Designing a minibinder for a muconolactone isomerase domain

This site asks a small protein to satisfy several kinds of chemistry at once: a strand edge with backbone groups to pair, a hydrophobic surface to cover, and polar loops that need partners in exchange for the water they lose. The target is a muconolactone isomerase domain-containing protein from Bacteroidota.

Target sequence: MNRIAVLITMHFDNSKGNFEELRQKEMAHIMNWKENELLDGFFIKSDKDGAMIIFKNIPLQDVVKKVEALPFYPYMQEVRYLNFDKIF

Starting binder, 73 residues: SPPERREAEREVVGNDITVRFPPPPEEERADPREARRRYIRALGLLGYDVALAAGVPREEAERRLEDFLRRAQ

Here is the predicted structure of the unmutated complex.
């Protein structure tokens, strides 16, 4: 079973956003993906500098487009798209 | 408004993609401690909102948020 893990870190020195408004919109994207059975996990990094999103049932080019549409995308430092085969 | 997006560097190794953005110029940076505090709070609250919407009981979602924020600097 194919999975795409998106590992995200953020620039802490990008402080210009209204994060409260952006957070509400970010949640709407994430919940839409969950409702459409596209998510296999959503994690906040323990170092508090990013997140991991695991996608299922969706090709890589579409994952990239969805991540680029996130309200938090302008504040990201690094985004890694990693392809996995889920064993269990 | 969102910050001006600077050119990203893109690396492909096999099927894996890495996209990296340079930091903003020093003269445009906010106070790093204040920015970090605000950002950690935003991430914690995002996790809390998503947990509630996914059906996590409110008391557990609050516990996770409190623990997350307590471990922050």
């Amino acid at each position: 079973m194919n999975r795409i893990a998106v590992l995200i870190t953020m620039h802490f020195d990008n402080s210009k956003g209204n994060f409260e408004e952006l957070r509400q919109k970010e949640m709407a994207h994430i919940m839409n993906w969950k409702e459409n059975e596209l998510l296999d996990g959503f994690f906040i990094k323990s170092d508090k500098d990013g997140a991991m999103i695991i996608f299922k049932n969706i090709p890589l080019q579409d994952v990239v487009k969805k991540v680029e549409a996130l309200p938090f995308y302008p504040y990201m430092q690094e985004v890694r798209y990693l392809n996995f085969d889920k064993i269990f | 408004s969102p910050p001006e997006r600077r050119e990203a560097e893109r690396e492909v190794v096999g099927n894996d993609i890495t996209v990296r953005f340079p930091p903003p110029p020093e003269e445009e940076r906010a106070d790093p401690r204040e920015a970090r505090r605000r950002y950690i709070r935003a991430l914690g609250l995002l996790g809390y909102d998503v947990a509630l919407a996914a059906g996590v009981p409110r008391e557990e979602a609050e516990r996770r948020l409190e623990d997350f924020l307590r471990r922050a600097q």

At the outset, binder residues Ile17, Val19 and Phe21 pair with the target strand running from Gln77 to Tyr81. The binder's first helix covers target Phe19, Met27, Ile30 and Phe42, and its second reaches target Ile44 and Lys48.

All structures and effects of substitutions are inferred by computation, not measured. Each mutant is made from the best design so far, the baseline, and compared with it.

1. If E28D and F68Y are made, the binder is predicted to bind better. In a binder loop, Glu28 grazes target Lys16, whereas Asp28 grazes target Asp13, Asn14 and Ser15. On the second helix, Tyr68 lies against target Ile44 and Lys48 just as phenylalanine does. Binder Asp16 gains a hydrogen bond to target Asn83, but the contacts single out neither substitution. Both enter the baseline.

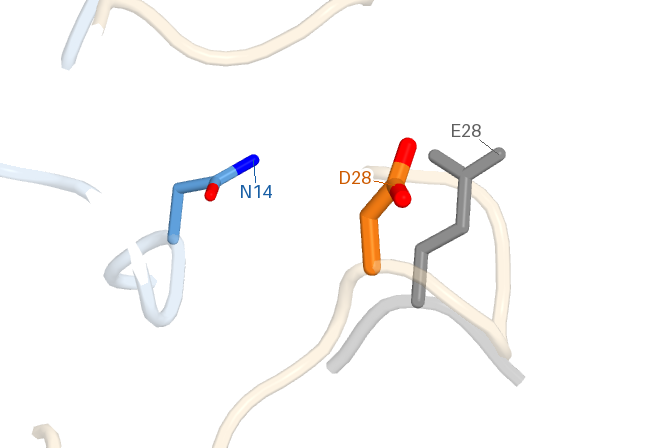
E28D beside target Asn14, with the old side chain gray, the new one orange and the target's residues blue. The close-ups each come from a single predicted structure, whose polar contacts are dashed; the text goes by what most predictions agree on, which may be fewer bonds.

2. In the I17A, R38A mutant, predicted binding is far weaker than in the baseline. Ala17 keeps the strand's backbone bond to target Tyr81 but cannot reach target Leu60. On the first helix, Ala38 gives up arginine's hydrogen bonds to the target backbone at Asn14 and Gly17, and only brushes target Phe19. Either truncation could account for the drop.

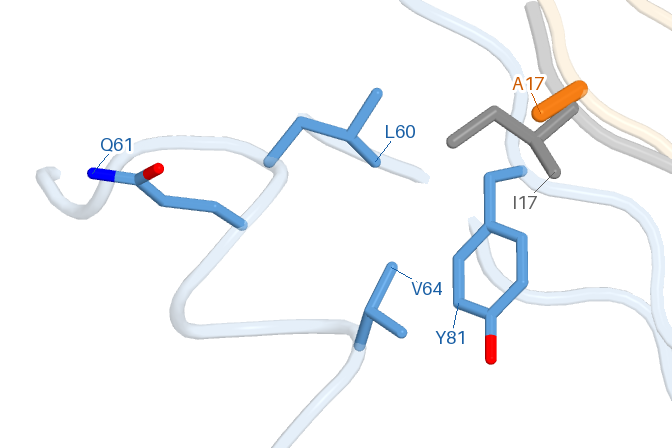
I17A with target Leu60, Gln61, Val64 and Tyr81.

3. It would seem that A42Y with V50A leaves predicted affinity lower. Both sit on the first helix. Tyr42 extends beyond target Phe19 to Leu22, Arg23 and Phe72, while Ala50 loses valine's contact with target Ile30. The added aromatic surface may not repay that hydrophobic loss, or the ring may itself fit poorly.

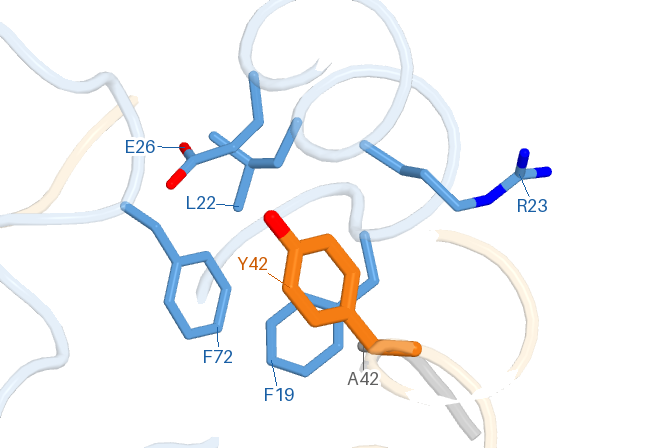
A42Y among target Phe19, Leu22, Arg23, Glu26 and Phe72.

4. In the model, N15V and R29Y render the binder far less sticky toward the target. Both are loop substitutions. Val15 retains the backbone bond to target Asn83, and Tyr29 meets target Asp13 where arginine has no lasting partner. These local contacts do not explain the drop, although binder Ala30 and Arg38 lose hydrogen bonds to target Asp13 and Asn14, respectively.

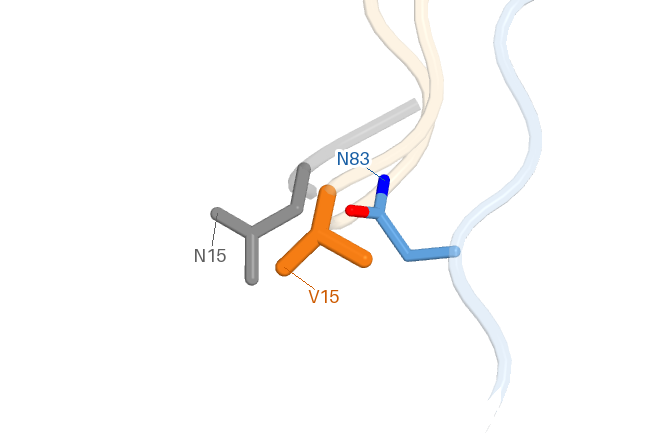
N15V beside target Asn83.

5. Put simply, L43F and G47L are predicted to make the binder stick much less tightly. On the first helix, Phe43 trades leucine's contacts with target Asp49 and Phe72 for Ile44. Leu47 presses against target Phe42 and Ile44, where glycine makes little contact. The extra bulk may keep the helix from seating, since binder Ile40 and Leu46 also lose contacts.

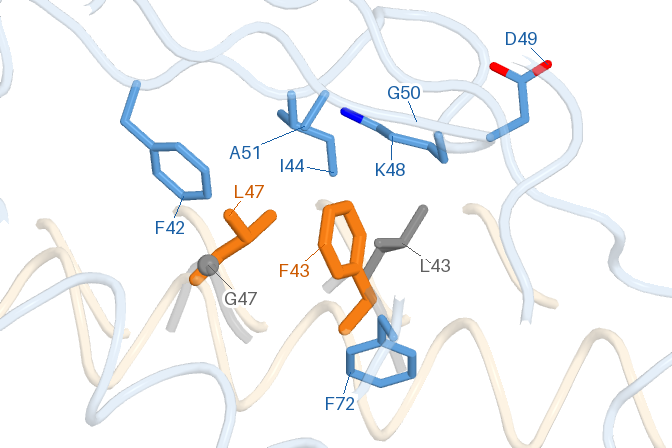
L43F and G47L with target Phe42, Ile44, Asp49, Gly50 and Phe72.

6. With R38Y and A72G, the binder is expected to bind about equally well. Tyr38 stays against target Phe19 and bonds to its backbone, perhaps compensating for arginine's lost bonds to target Asn14 and Gly17. Binder position 72, in the tail, only skims target Lys48 either way. Neither substitution is kept.

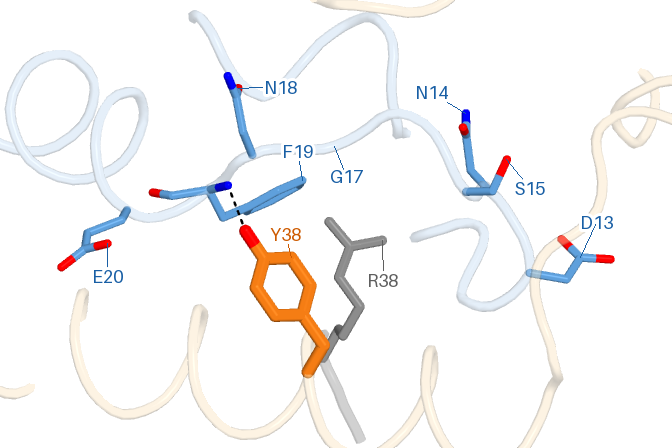
R38Y near target Asn14, Gly17 and Phe19.

7. In the R5L, R36L mutant, the modelled association is far weaker. Binder loop position 5 has no lasting partner before or after. On the first helix, Leu36 meets target Pro74, whereas arginine grazes target Asp47. Binder Pro3 loses target Pro74, and binder Ala30 its backbone bond to target Asp13, suggesting an unfavorable rearrangement.

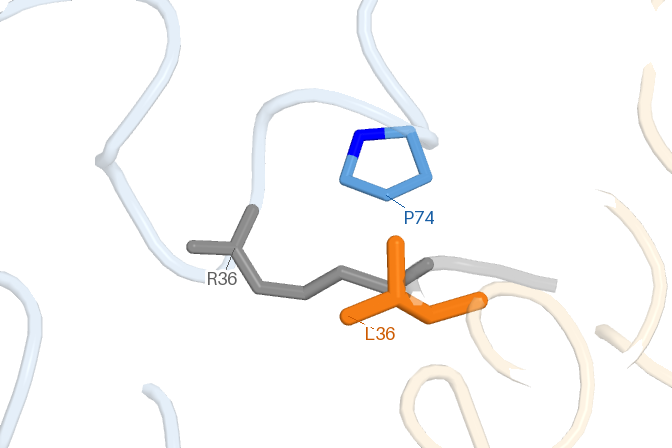
R36L near target Pro74, with the old binder laid onto the new pose.

8. P23V with Y68F appears to leave computed affinity much lower. Val23 adds a loop contact with target His11, and Phe68 still rests on target Ile44 and Lys48. Elsewhere, binder Ala30 and Arg38 lose bonds to target Asp13 and Asn14. Removing proline may loosen the binder loop, but the missing tyrosine hydroxyl could also matter.

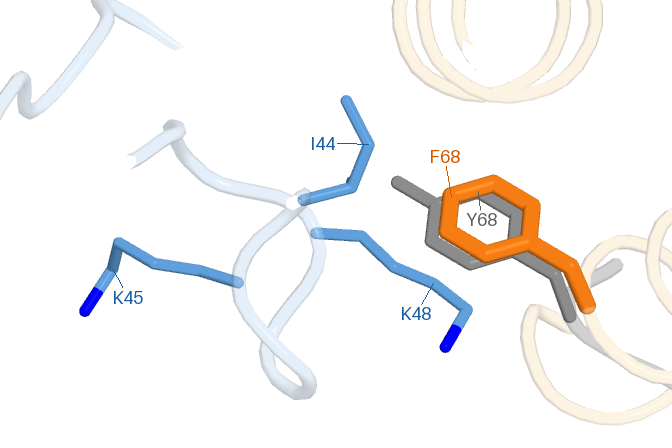
Y68F with target Ile44, Lys45 and Lys48.

9. As modelled, L43M and A54P render the binder far less sticky. Met43 contacts target Ile44 instead of Asp49, Gly50 and Phe72, and Pro54 loses alanine's contact with target Lys34. Proline lacks an amide hydrogen and may distort the first helix. However, both replacements of binder Leu43 forfeit target Phe72, so leucine's shape may count too.

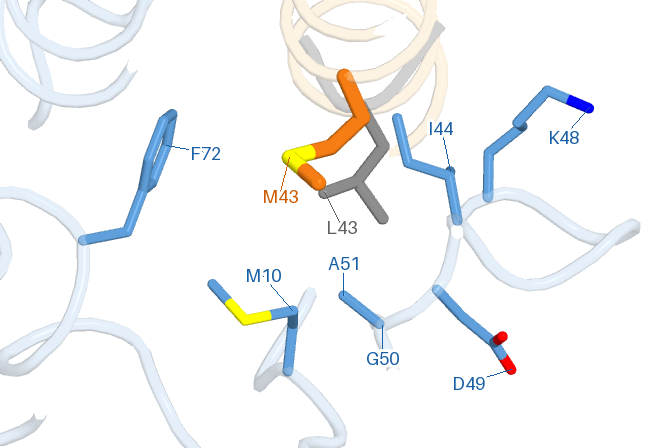
L43M with target Ile44, Asp49, Gly50 and Phe72.

10. In short, E4S and P24H are predicted to tighten binding. Ser4 gives up only a glancing contact with target Asn14. In the binder loop, where Pro24 has no stable partner, His24 nestles against target His11, Asp13, Asn14 and Tyr75, hydrogen bonding to Asp13 and the backbone of Pro74. Imidazole can both donate and accept hydrogen bonds, which suits this polar patch and makes His24 the likelier contributor. Both substitutions are carried forward.

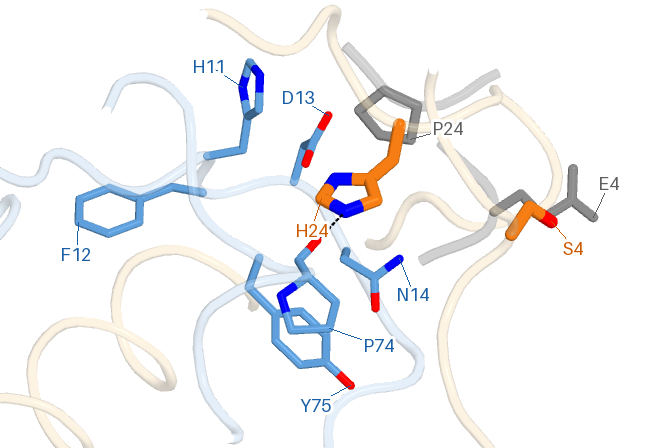
P24H and E4S with target His11, Asp13, Asn14, Pro74 and Tyr75.

11. If P2W and P23Q are made, the binder is predicted to bind worse. Near the binder's amino terminus, Trp2 only brushes the target, as proline does. Gln23 adds a hydrogen bond to target His11, but binder Arg6 loses its own bond to that residue, and binder Pro3 leaves target Pro74 and Tyr75. The exchange apparently costs more than it returns.

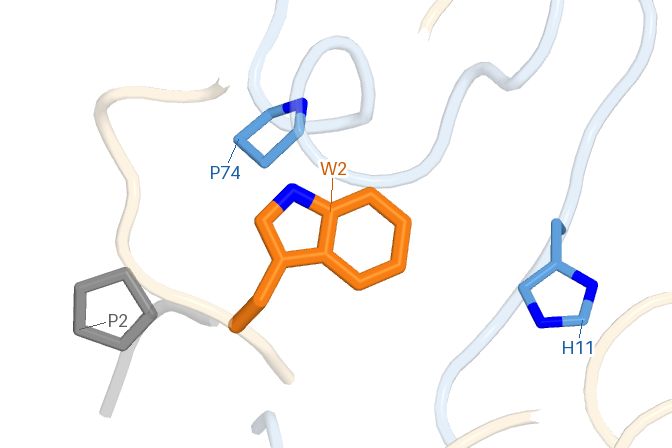
P2W near target His11 and Pro74, with the old binder laid onto the new pose.

12. In the A30L, Y39T mutant, computed binding is about as strong as in the baseline. Leu30 keeps the loop's backbone bond to target Asp13 and adds packing there and at Asn14. On the first helix, Thr39 loses tyrosine's reach to target His11, Phe19 and Tyr75, and bonds to the backbone of Phe12 instead of Asn14. Gains and losses may cancel, and the baseline stands.

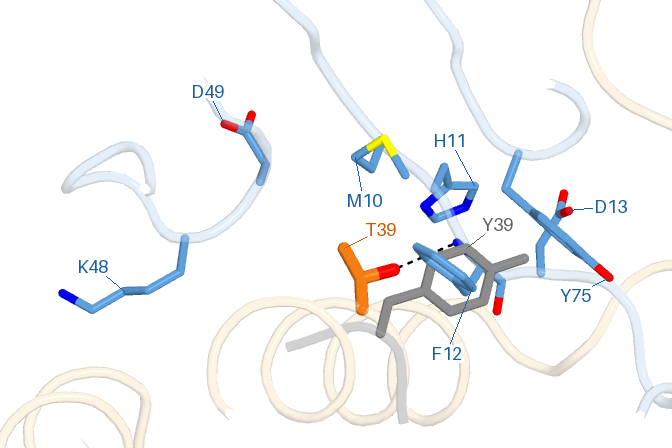
Y39T with target Met10, His11, Phe12 and Tyr75.

13. It would seem that D28E with Y68F leaves predicted affinity far lower. Glu28 preserves aspartate's salt bridge to target Lys16 and its backbone bonding to Ser15. Phe68 keeps its packing but loses a backbone hydrogen bond to target Lys48, while binder His24 loses its bonds to target Asp13. Both mutants that restore Phe68 fare badly, which implicates the tyrosine without isolating it.

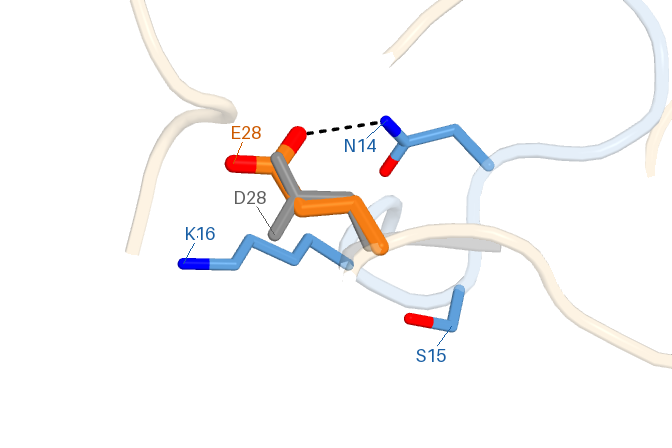
D28E beside target Asn14, Ser15 and Lys16.

14. In the prediction, H24P and I40V render the binder less sticky. Pro24 retains only packing against target Asp13 out of histidine's whole network, and binder Arg6 loses hydrogen bonds too. On the first helix, Val40 touches target Lys48 as isoleucine does. Since binder Ser4 is still present, this supports His24 as the source of the earlier gain, though Val40 may share the blame.

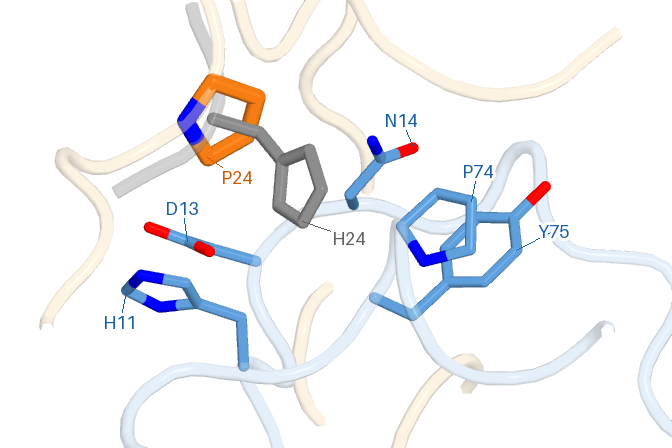
H24P with target His11, Asp13, Asn14, Pro74 and Tyr75.

15. Put simply, R36F and R38F are expected to loosen binding greatly. In the baseline, binder Arg36 leans on target Phe12 and binder Arg38 bonds to the target backbone at Asn14 and Gly17. Neither phenylalanine finds a lasting partner, and the binder shifts on the target. A phenyl ring cannot donate to backbone carbonyls, which may be part of the cause.

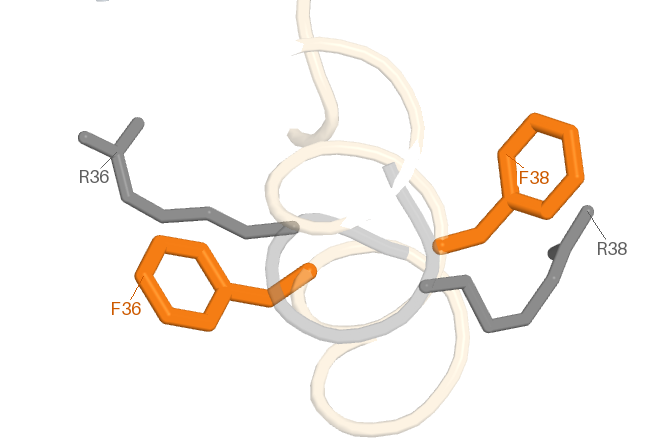
R36F and R38F, with the old binder laid onto the new pose and no target residue near enough to draw.

16. With P23S and R29Q, the binder is predicted to bind worse. Ser23 swaps proline's packing against target His11 for a hydrogen bond to Gln77, and Gln29 moves from target Asp13 to Asn14. The backbones of binder Phe21 and Pro22 also release target His11. Every replacement of binder Pro23 accompanies a decline, suggesting that its rigidity helps, although none is tested alone.

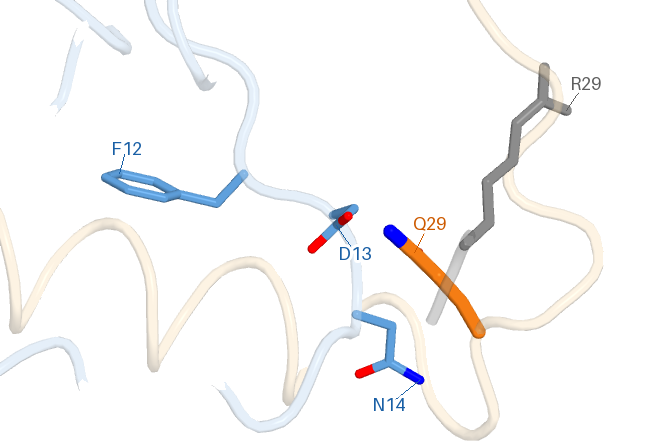
R29Q near target Phe12, Asp13 and Asn14, with the old binder laid onto the new pose.

17. In the F21Y, R70E mutant, modelled binding is weaker. Tyr21 keeps the strand pairing and adds a hydrogen bond to target Tyr73, while position 70, on the second helix, has no persistent partner either way. Binder Tyr39 loses its bond to target Asn14, and binder Leu43 leaves target Asp49 and Phe72. The local contacts do not explain these losses.

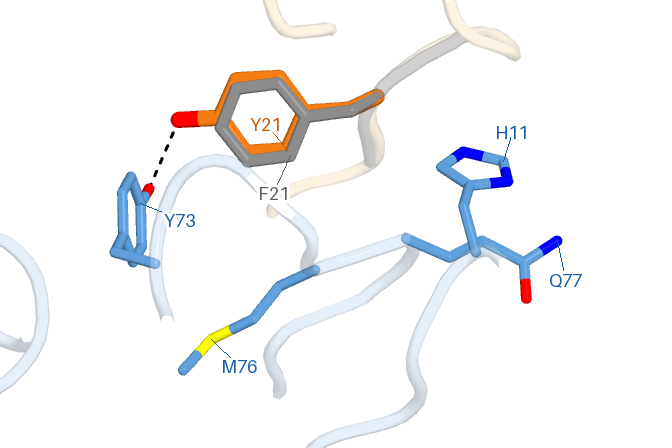
F21Y with target His11, Tyr73, Met76 and Gln77.

18. D28E with Y39W appears to leave predicted affinity higher. Trp39 keeps tyrosine's contacts with target Met10, Phe12, Phe19 and Tyr75 and its bond to the Asn14 backbone, while exchanging His11 for Phe72. Glu28 bonds to target Asn14 but loses the salt bridge to Lys16. The indole plausibly drives the gain, filling more of the aromatic pocket while still donating a hydrogen bond, though it is not tested alone. Both substitutions are kept.

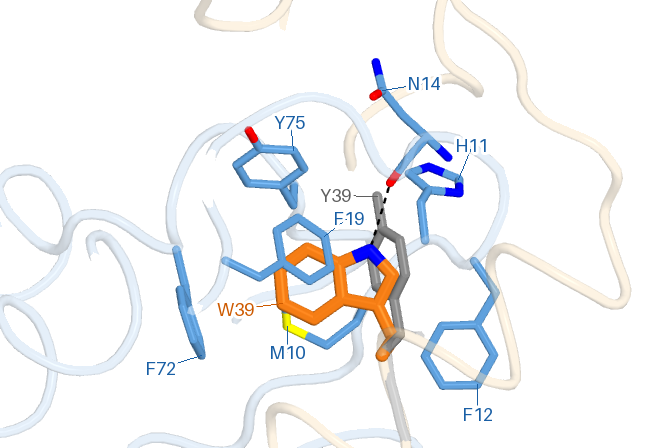
Y39W among target Met10, Phe12, Asn14, Phe19, Phe72 and Tyr75.

19. In the model, R10F and P32D render the binder less sticky. On the binder's first strand, Phe10 loses arginine's salt bridge to target Glu68 and finds nothing in return. Early in the first helix, Asp32 grazes target Asp13 and Asn14 rather than Phe12. The lost ion pair is the simplest explanation, though bringing two acids together may contribute.

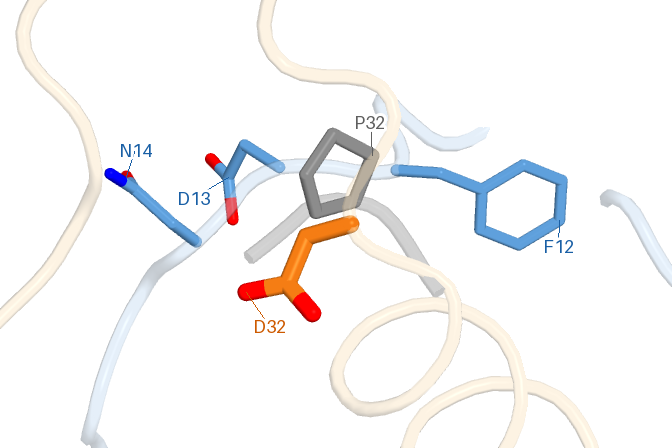
P32D near target Phe12, Asp13 and Asn14.

The best design is mutant 18, which has a confidently modelled interface and is predicted to bind far better than the start. It carries E4S, P24H, Y39W and F68Y, with position 28 back at its original glutamate.

Final sequence: SPPSRREAEREVVGNDITVRFPPHPEEERADPREARRRWIRALGLLGYDVALAAGVPREEAERRLEDYLRRAQ

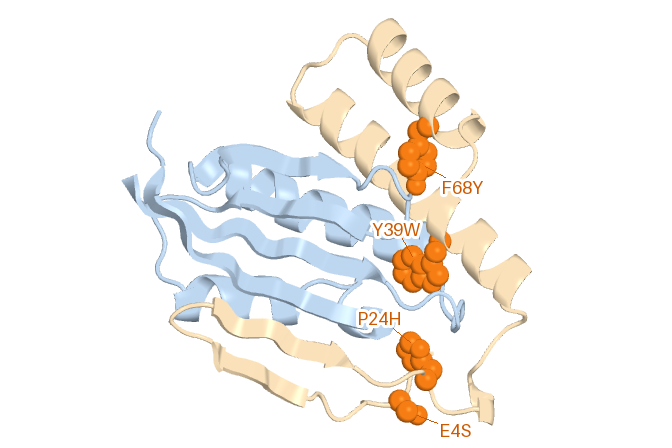
The whole final complex, with the target pale blue, the binder pale orange and side chains that differ from the start as orange spheres.

The predictions favor a binder that pairs with the target's strand through positions 17, 19 and 21, with a hydrophobic side chain at 17 long enough to reach target Leu60. On the first helix they favor tryptophan at 39 in the aromatic pocket, although threonine is tolerated alongside A30L, and aliphatic residues at 43, 46 and 50, with leucine at 43 reaching target Phe72. On the second helix they favor tyrosine at 68, against target Ile44 and Lys48.

Around this core, the favored designs give polar groups a partner: histidine at binder position 24 for target Asp13 and the Pro74 backbone, arginine at 10 for target Glu68, and a side chain capable of hydrogen bonding, arginine or tyrosine, at 38. They also retain binder Pro23 and Arg36.

The predictions argue against extra bulk at binder positions 43 and 47, proline at 54, truncation at 17 or 50, and purely hydrophobic replacements for the interface arginines. Because the substitutions come in pairs, each preference is an inference, and a new contact should always be weighed against those lost elsewhere.